Engineer: The target is the REP element-mobilizing transposase RayT from Lentisphaerota: MSYTRLMYHIVFRTKRSIPALSVEHETSFYSYVWGIIKNKKSVLYRIGGMPDHVHILIDLHPSLSLSDFIREMKTATNGWLKDHHQEFPLFIGWGDGYAAFSYSLSEKDAIINYIINQKEHHKTVSFAEEYRQFIVANGCEVDERFFLND

The starting minibinder is: QNYGDEPLSDADYREIDDRIAELRKILAEEKDPDVRETIEFIIEELEEIRRKGNNPQYYKDVMDFVPQLLPPATAQRLLDFLKQ

Structure prediction before any mutation:
């Protein structure tokens, strides 16, 4: 019997940070993302965000590449959001790239609470500031040539 | 599977059945097609967990998550039902 826990906090934004993920309809979008994750034999712990970006905490199935998983999720959600243009009229695509970092199970509840509180958090913190802090806190350097540059 | 394959207890089966029954009552009253679709998806997931008969931790993780997919009053109704 093999045991895995491959927990990732994934963050990406709408193209040019357009506020396309309307709060009125976001729960139908989150339900669609859940279906994608389930069909890939993975577990969704929490999804949230703002109209311009999404936070996803998952336990990834050990047979899946993280990069393929995120690419396929962005492709499927791109199609779904465009098919639901009446509910999401501002959506023109996702921004280039993503940030994703692994965490231990002991960090799960803290990350869930952070995701739950996104609307409150962004009353005083921009996405650009949050994204930079997220990248730097996980030991990566921000390359300003490519930072939110789409 | 990322979780152990522990069988559902009799209490787990009863709780799942109670949540499905309450979700079906909510669905019968719900007029918003997006909320209806979401409730149907949740019911289908719970029915699949019940059919497989294992992984009570996955059931608990699902029930922790699903209230965020529902309008606040609907989510509270689902949670409150099981405390009575």
């Amino acid at each position: 019997m093999s045991y895995t826990r491959l927990m990732y906090h994934i963050v990406f934004r709408t193209k040019r940070s357009i506020p396309a993920l309307s709060v009125e309809h976001e729960t139908s979008f989150y339900s669609y993302v859940w279906g994608i994750i389930k069909n890939k034999k993975s577990v969704l712990y929490r999804i949230g965000g703002m109209p311009d970006h999404v936070h996803i905490l998952i336990d990834l199935h050990p047979s899946l590449s993280l990069s393929d998983f995120i690419r396929e999720m962005k492709t499927a959600t791109n199609g779904w959001l465009k098919d639901h243009h009446q509910e999401f009229p501002l959506f023109i695509g996702w921004g280039d790239g993503y940030a994703a970092f692994s965490y231990s199970l002991s960090e799960k509840d803290a990350i869930i609470n952070y995701i739950i509180n996104q609307k409150e958090h962004h009353k005083t913190v921009s996405f650009a500031e949050e994204y930079r802090q997220f990248i730097v806190a996980n030991g990566c350097e921000v390359d300003e040539r490519f930072f939110l540059n789409d | 599977q990322n979780y152990g394959d522990e069988p559902l207890s009799d209490a787990d089966y009863r709780e799942i059945d109670d949540r499905i029954a309450e979700l079906r009552k909510i669905l019968a009253e719900e007029k918003d097609p997006d909320v209806r679709e979401t409730i149907e998806f949740i019911i289908e997931e719970l029915e699949e967990i019940r059919r497989k008969g294992n992984n009570p931790q996955y059931y608990k993780d699902v029930m922790d998550f699903v209230p965020q997919l529902l309008p606040p009053a609907t989510a509270q109704r689902l949670l409150d039902f099981l405390k009575q």

Analyst: Every structure and outcome here is a computed prediction, and none is an experimental measurement.

Engineer: How does Y to E at binder position 58 compare with the starting design, our first baseline?

Analyst: It probably matches it in predicted binding. Y58, on helix 3, rests against target V43, whereas glutamate finds no lasting partner. Binder Q68 gains a hydrogen bond to target R46, which may offset the loss.

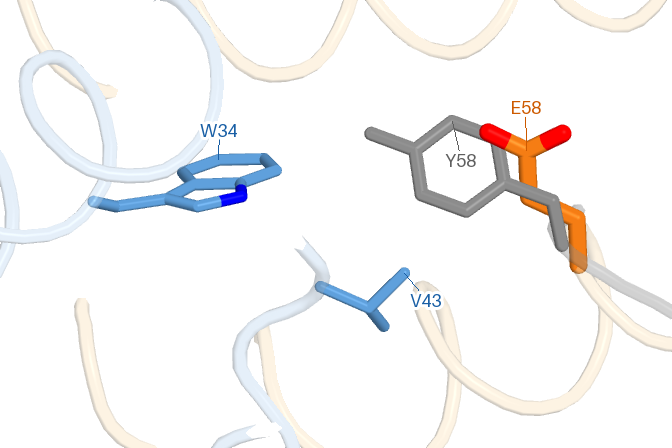
Y to E at position 58, with the old side chain gray, the new one orange, and target W34 and V43 blue. Each close-up shows one of several predicted models, with close polar atoms joined by dashes; the description keeps to bonds found in a majority of the models.

Engineer: Would E to D at position 45 with L to P at 69 make a stronger or weaker candidate?

Analyst: Weaker, the prediction suggests, with no reliable bound arrangement. E45 lies against target W34 and K38, forming a salt bridge with the lysine, and L69 covers target Y30 and W34. Aspartate may fall short of K38, and proline may distort helix 3.

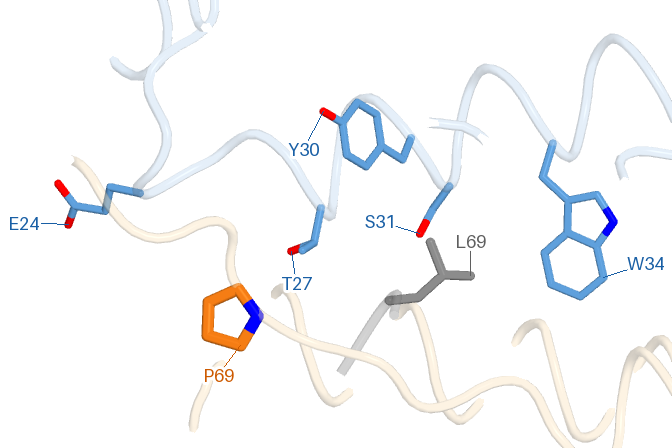
L to P at position 69, overlaid on the earlier pose, with target Y30, S31 and W34.

Engineer: How would Y to D at position 3 with L to V at 69 change the interaction?

Analyst: Its predicted strength hardly changes. Valine keeps a nonpolar group on target Y30 and W34 and also touches S31, while binder Q68 settles against target R46. Position 3 lets go of target R5, and other contacts lapse, including binder D61's salt bridge to target K108, at no evident net cost.

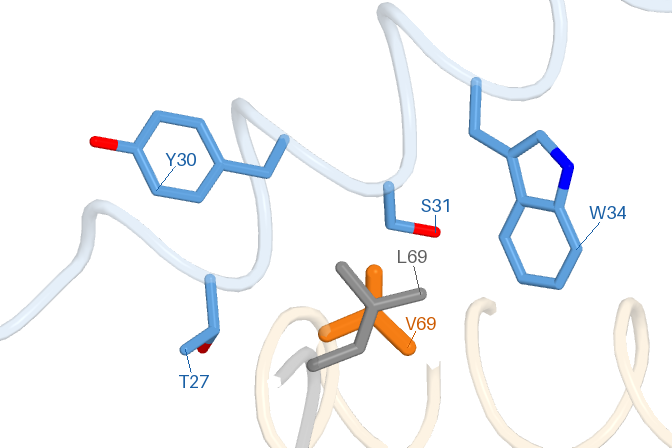
L to V at position 69, with target Y30, S31 and W34.

Engineer: Does N to D at position 2 outperform the baseline?

Analyst: No, they are predicted to perform alike. The loop asparagine hydrogen-bonds to target T4, while aspartate only grazes target Y3, so that bond appears dispensable.

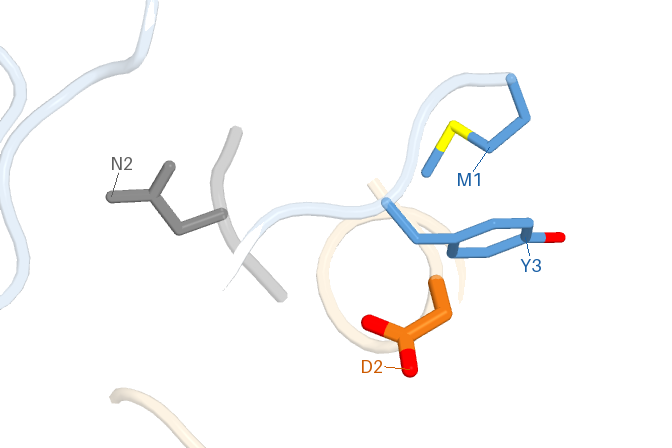
N to D at position 2, with the old binder overlaid on the new pose beside target M1 and Y3.

Engineer: Evaluate E to W at position 45 together with F to I at 65.

Analyst: This candidate is expected to underperform, and its placement is uncertain. Tryptophan cannot form the salt bridge to target K38, and isoleucine replaces a ring lying on target W34, L44, R46 and I47. This pair alone cannot tell us which matters.

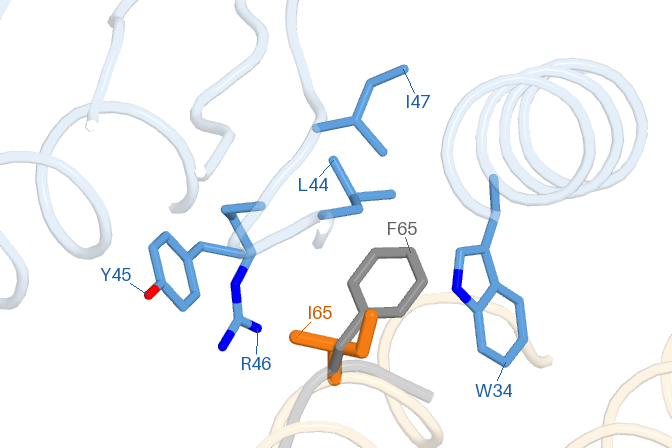
F to I at position 65, overlaid on the earlier pose, with target W34, L44, R46 and I47.

Engineer: Is D to N at position 61 stronger or weaker?

Analyst: Neither; the modelled binding seems equivalent. The neutral amide gives up the salt bridge to target K108 but rests on target Y45 and hydrogen-bonds to its backbone. Binder E48 gains a salt bridge to target K38, while D64 loses its own to target R46 and V66 leaves target W34. These exchanges may balance.

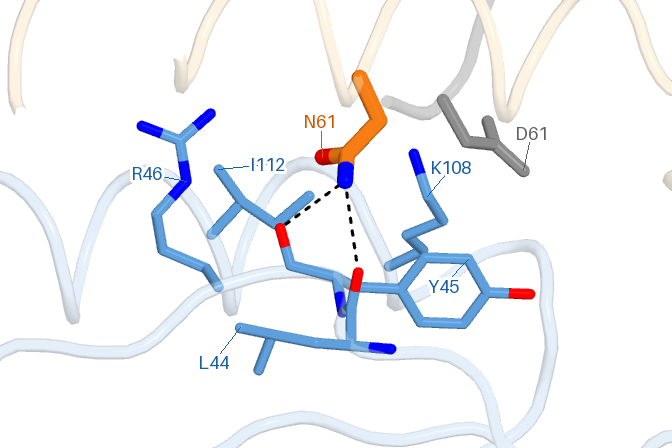
D to N at position 61, with target Y45, R46 and K108.

Engineer: What would N to E at position 2 do to the interaction?

Analyst: It likely wouldn't change the predicted strength. The hydrogen bond to target T4 goes and no stable contact replaces it, again suggesting that this side chain contributes little.

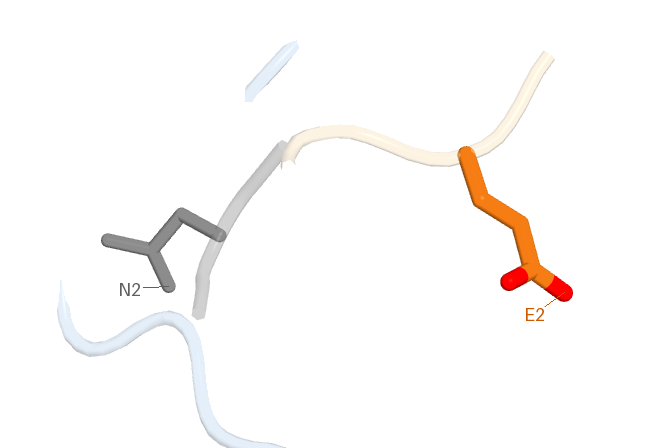
N to E at position 2, with the old binder overlaid on the new pose and no target residue near enough to draw.

Engineer: Does V to E at position 62 with Q to Y at 68 beat the baseline?

Analyst: No, it is predicted to underperform, without a dependable pose. V62 touches target W34, and Q68 hydrogen-bonds to the backbone of target I47. A charge beside the tryptophan could be costly, as could exchanging the amide for a bulky ring.

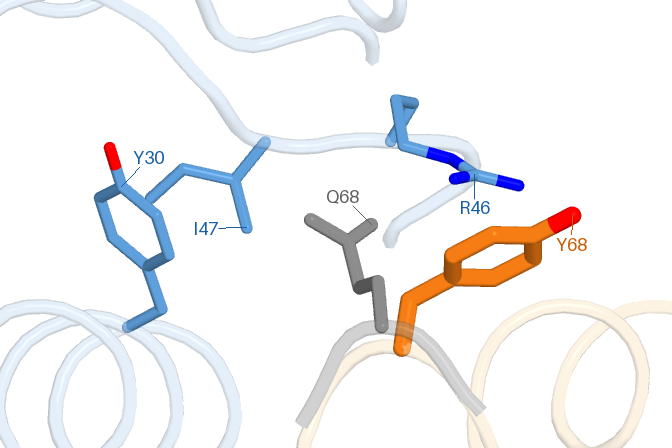
Q to Y at position 68, with target Y30, R46 and I47.

Engineer: How do you rate Y to I at position 58 with D to W at 64?

Analyst: It probably falls below the baseline, and the model cannot place it reliably. D64 holds target R46 through a salt bridge and a backbone hydrogen bond, and Y58 touches target V43. Earlier candidates tolerate losing that bridge or the V43 contact, so the new side chains' shapes may be the difficulty.

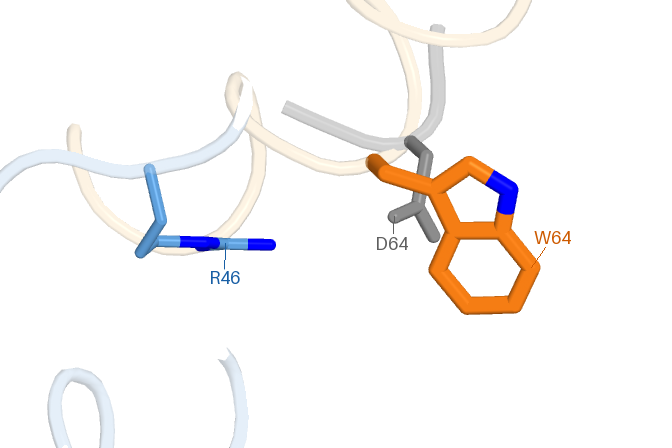
D to W at position 64, with target R46.

Engineer: Would E to M at position 45, alone, be stronger or weaker?

Analyst: Weaker, by prediction, with no well-defined complex. Methionine could plausibly lie against target W34 as glutamate does, but it cannot pair with the charge of target K38. That suggests the carboxylate matters.

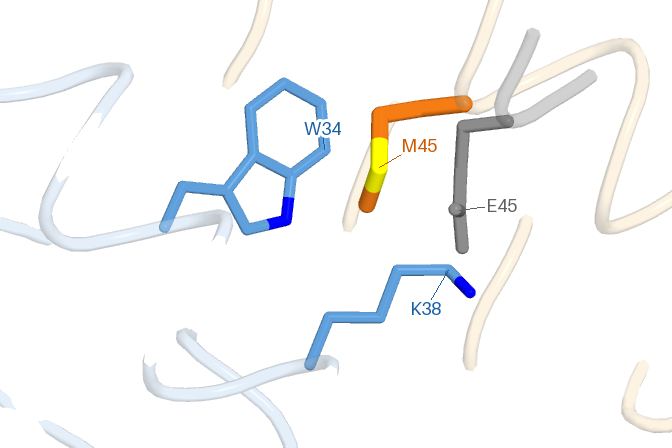
E to M at position 45, with target W34 and K38.

Engineer: How would Y to K at position 58 with F to Y at 65 affect binding?

Analyst: They are expected to weaken it, leaving the pose unresolved. Tyrosine brings a hydroxyl to the largely nonpolar patch around target W34 and L44, while lysine puts a charge by target V43, on a face already bearing positive residues. Either could be responsible.

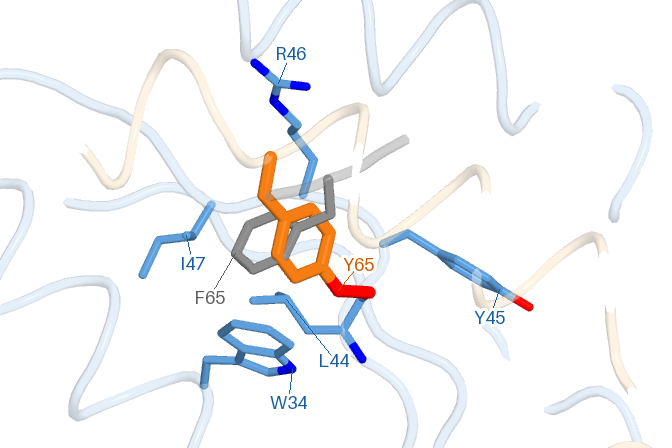
F to Y at position 65, with target W34, L44, R46 and I47.

Engineer: Does Y to R at position 3 with E to Q at 45 outperform the baseline?

Analyst: No, it is computed to do worse, with no trustworthy placement. Arginine replaces a ring resting on target R5 and may repel that residue. Glutamine keeps glutamate's shape but lacks its charge for target K38, which fits the methionine result without isolating the cause.

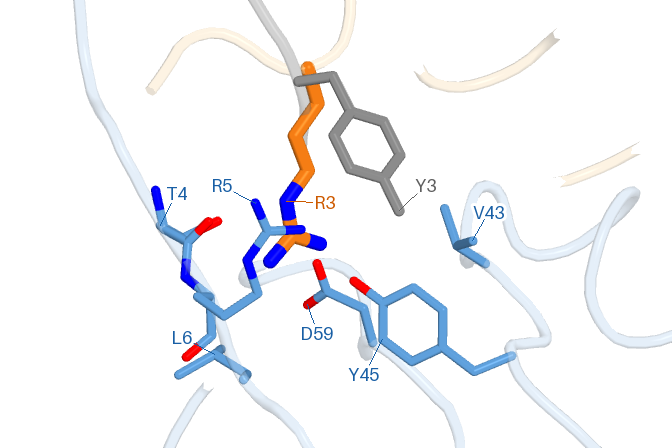
Y to R at position 3, overlaid on the earlier pose, with target T4, R5 and Y45.

Engineer: Evaluate F to I at position 65 on its own.

Analyst: It is predicted to outperform by a wide margin and becomes the baseline. Isoleucine keeps target W34, L44 and R46, while binder Q68 takes over the packing against target I47. Binder D64 loses its salt bridge, and V66 leaves target W34. The smaller, branched side chain may seat helix 3 better, though the contacts hardly explain so large a gain. The earlier setback with this substitution now points to the tryptophan at 45.

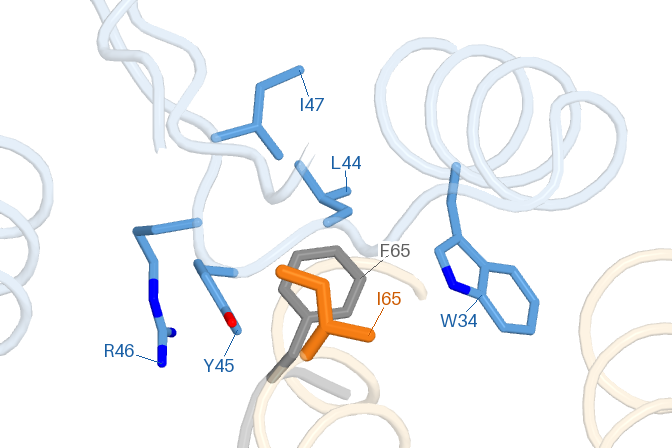
F to I at position 65, with target W34, L44, R46 and I47.

Engineer: Is D to E at position 64 with V to A at 66 stronger or weaker?

Analyst: Far weaker, the prediction suggests. Position 64 goes from a backbone hydrogen bond with target R46 to merely brushing it. Neither residue at 66 has a lasting target contact, so alanine might act through the binder's own packing. The cause remains unclear.

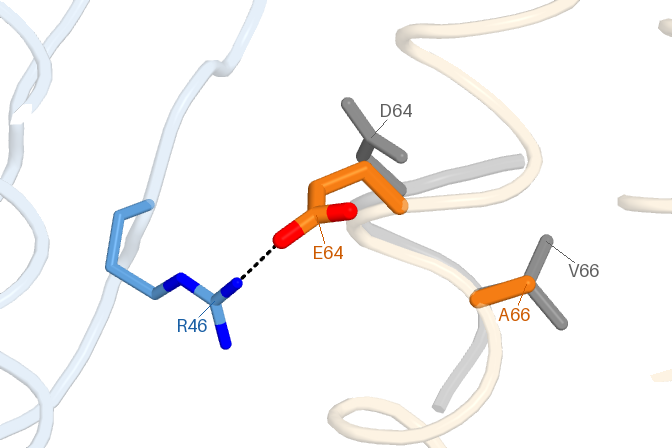
D to E at position 64 and V to A at 66, with target R46.

Engineer: How would D to W at position 5 with I to Q at 65 change the interaction?

Analyst: They would weaken it greatly in the model, and no convincing complex emerges. Glutamine puts a polar amide where isoleucine fits against target W34, L44 and R46, a plausible penalty. But tryptophan also adds bulk where D5 touches target M1, and the effects cannot be separated.

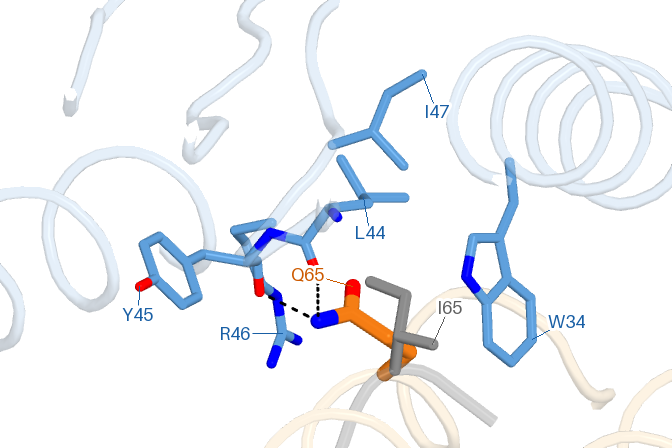
I to Q at position 65, with target W34, L44 and R46.

Engineer: Does L to Q at position 70 do better than the baseline?

Analyst: No, its predicted binding is far worse and its pose uncertain. L70, in the loop after helix 3, only skims target T27, which explains little. The leucine may instead support the binder's fold in a way polar glutamine cannot.

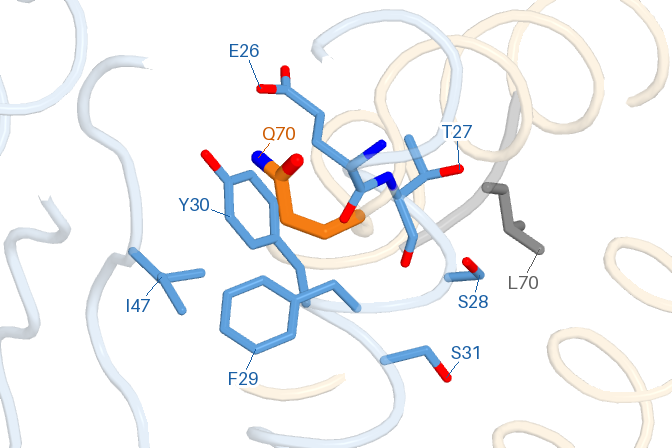
L to Q at position 70, overlaid on the earlier pose, with target T27, Y30 and S31.

Engineer: Assess F to M at position 41 together with D to E at 64.

Analyst: This candidate is expected to outperform by a large margin, and both substitutions join the baseline. Methionine keeps the contact with target W34, and its flexible chain may fit that ring better. E64 trades the backbone hydrogen bond to target R46 for a glancing touch, and binder D34 gains a hydrogen bond to target H84. Since E64 also appears in a much poorer candidate, methionine is a tempting explanation, but neither is tested alone.

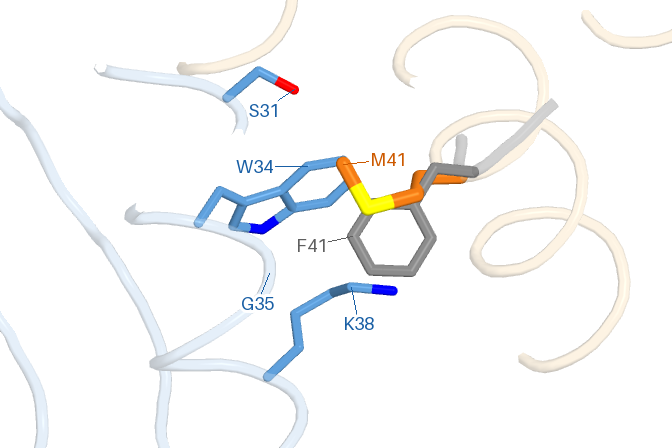
F to M at position 41, with target S31, W34, G35 and K38.

Engineer: Would L to Y at position 69 be stronger or weaker?

Analyst: Much weaker, according to the prediction. Tyrosine keeps target Y30, S31 and W34 and reaches L44 too, but its neighbours rearrange. Binder I65 leaves target W34 and picks up R46, D61 leaves target Y45, and Q68 meets target Y30. The larger ring may crowd I65 out of a more valuable contact.

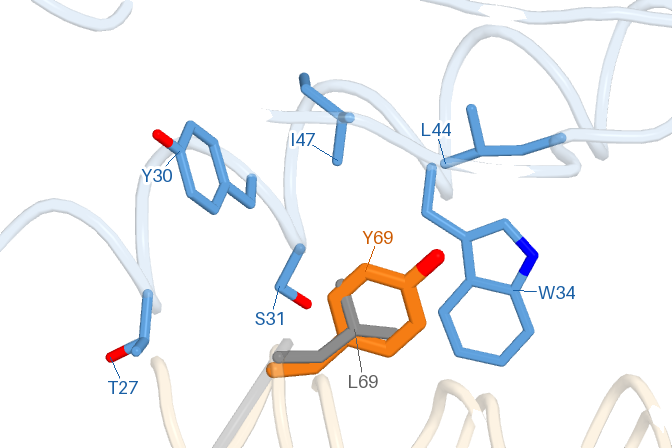
L to Y at position 69, with target Y30, S31, W34 and L44.

Engineer: Which design is best overall?

Analyst: The one carrying F to M at 41, D to E at 64 and F to I at 65. Its predicted binding is far better than the start's, with a confidently modelled interface. Its sequence is: QNYGDEPLSDADYREIDDRIAELRKILAEEKDPDVRETIEMIIEELEEIRRKGNNPQYYKDVMEIVPQLLPPATAQRLLDFLKQ

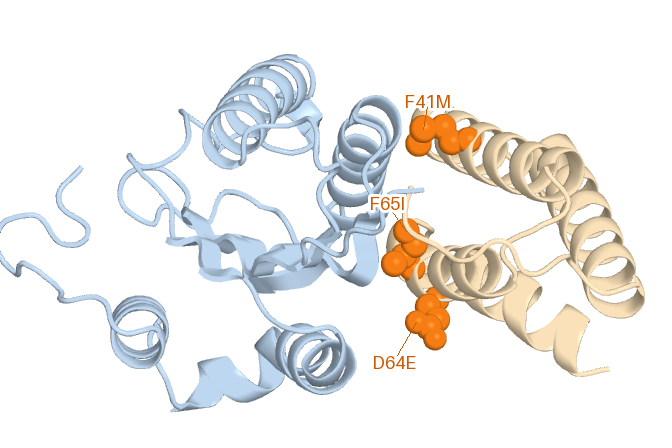
The final complex, with the target pale blue, the binder pale orange and the side chains that differ from the start as orange spheres.

Engineer: What does this target want from a binder?

Analyst: The predictions favor medium-sized nonpolar side chains around target W34, supplied by M41 and I42 on helix 2 and I65 and L69 on helix 3. The clearest single gain is isoleucine over phenylalanine at 65, and valine appears tolerated at 69.

Beside that patch, they favor glutamate at 45 to pair with target K38. The final model also has hydrogen bonds from binder Q68 to the backbone of target I47, from T38 to target S31 and from D34 to target H84, though none is tested in isolation. Binder positions 2, 58 and 61 accept the single polar substitutions tried.

The predictions argue against removing the charge at 45, putting tyrosine at 69 or making L70 polar, despite its slight target contact. Paired substitutions also caution against polar groups at 62 or 65 and proline in helix 3. A snug fit around target W34 seems to count for more than extra contacts.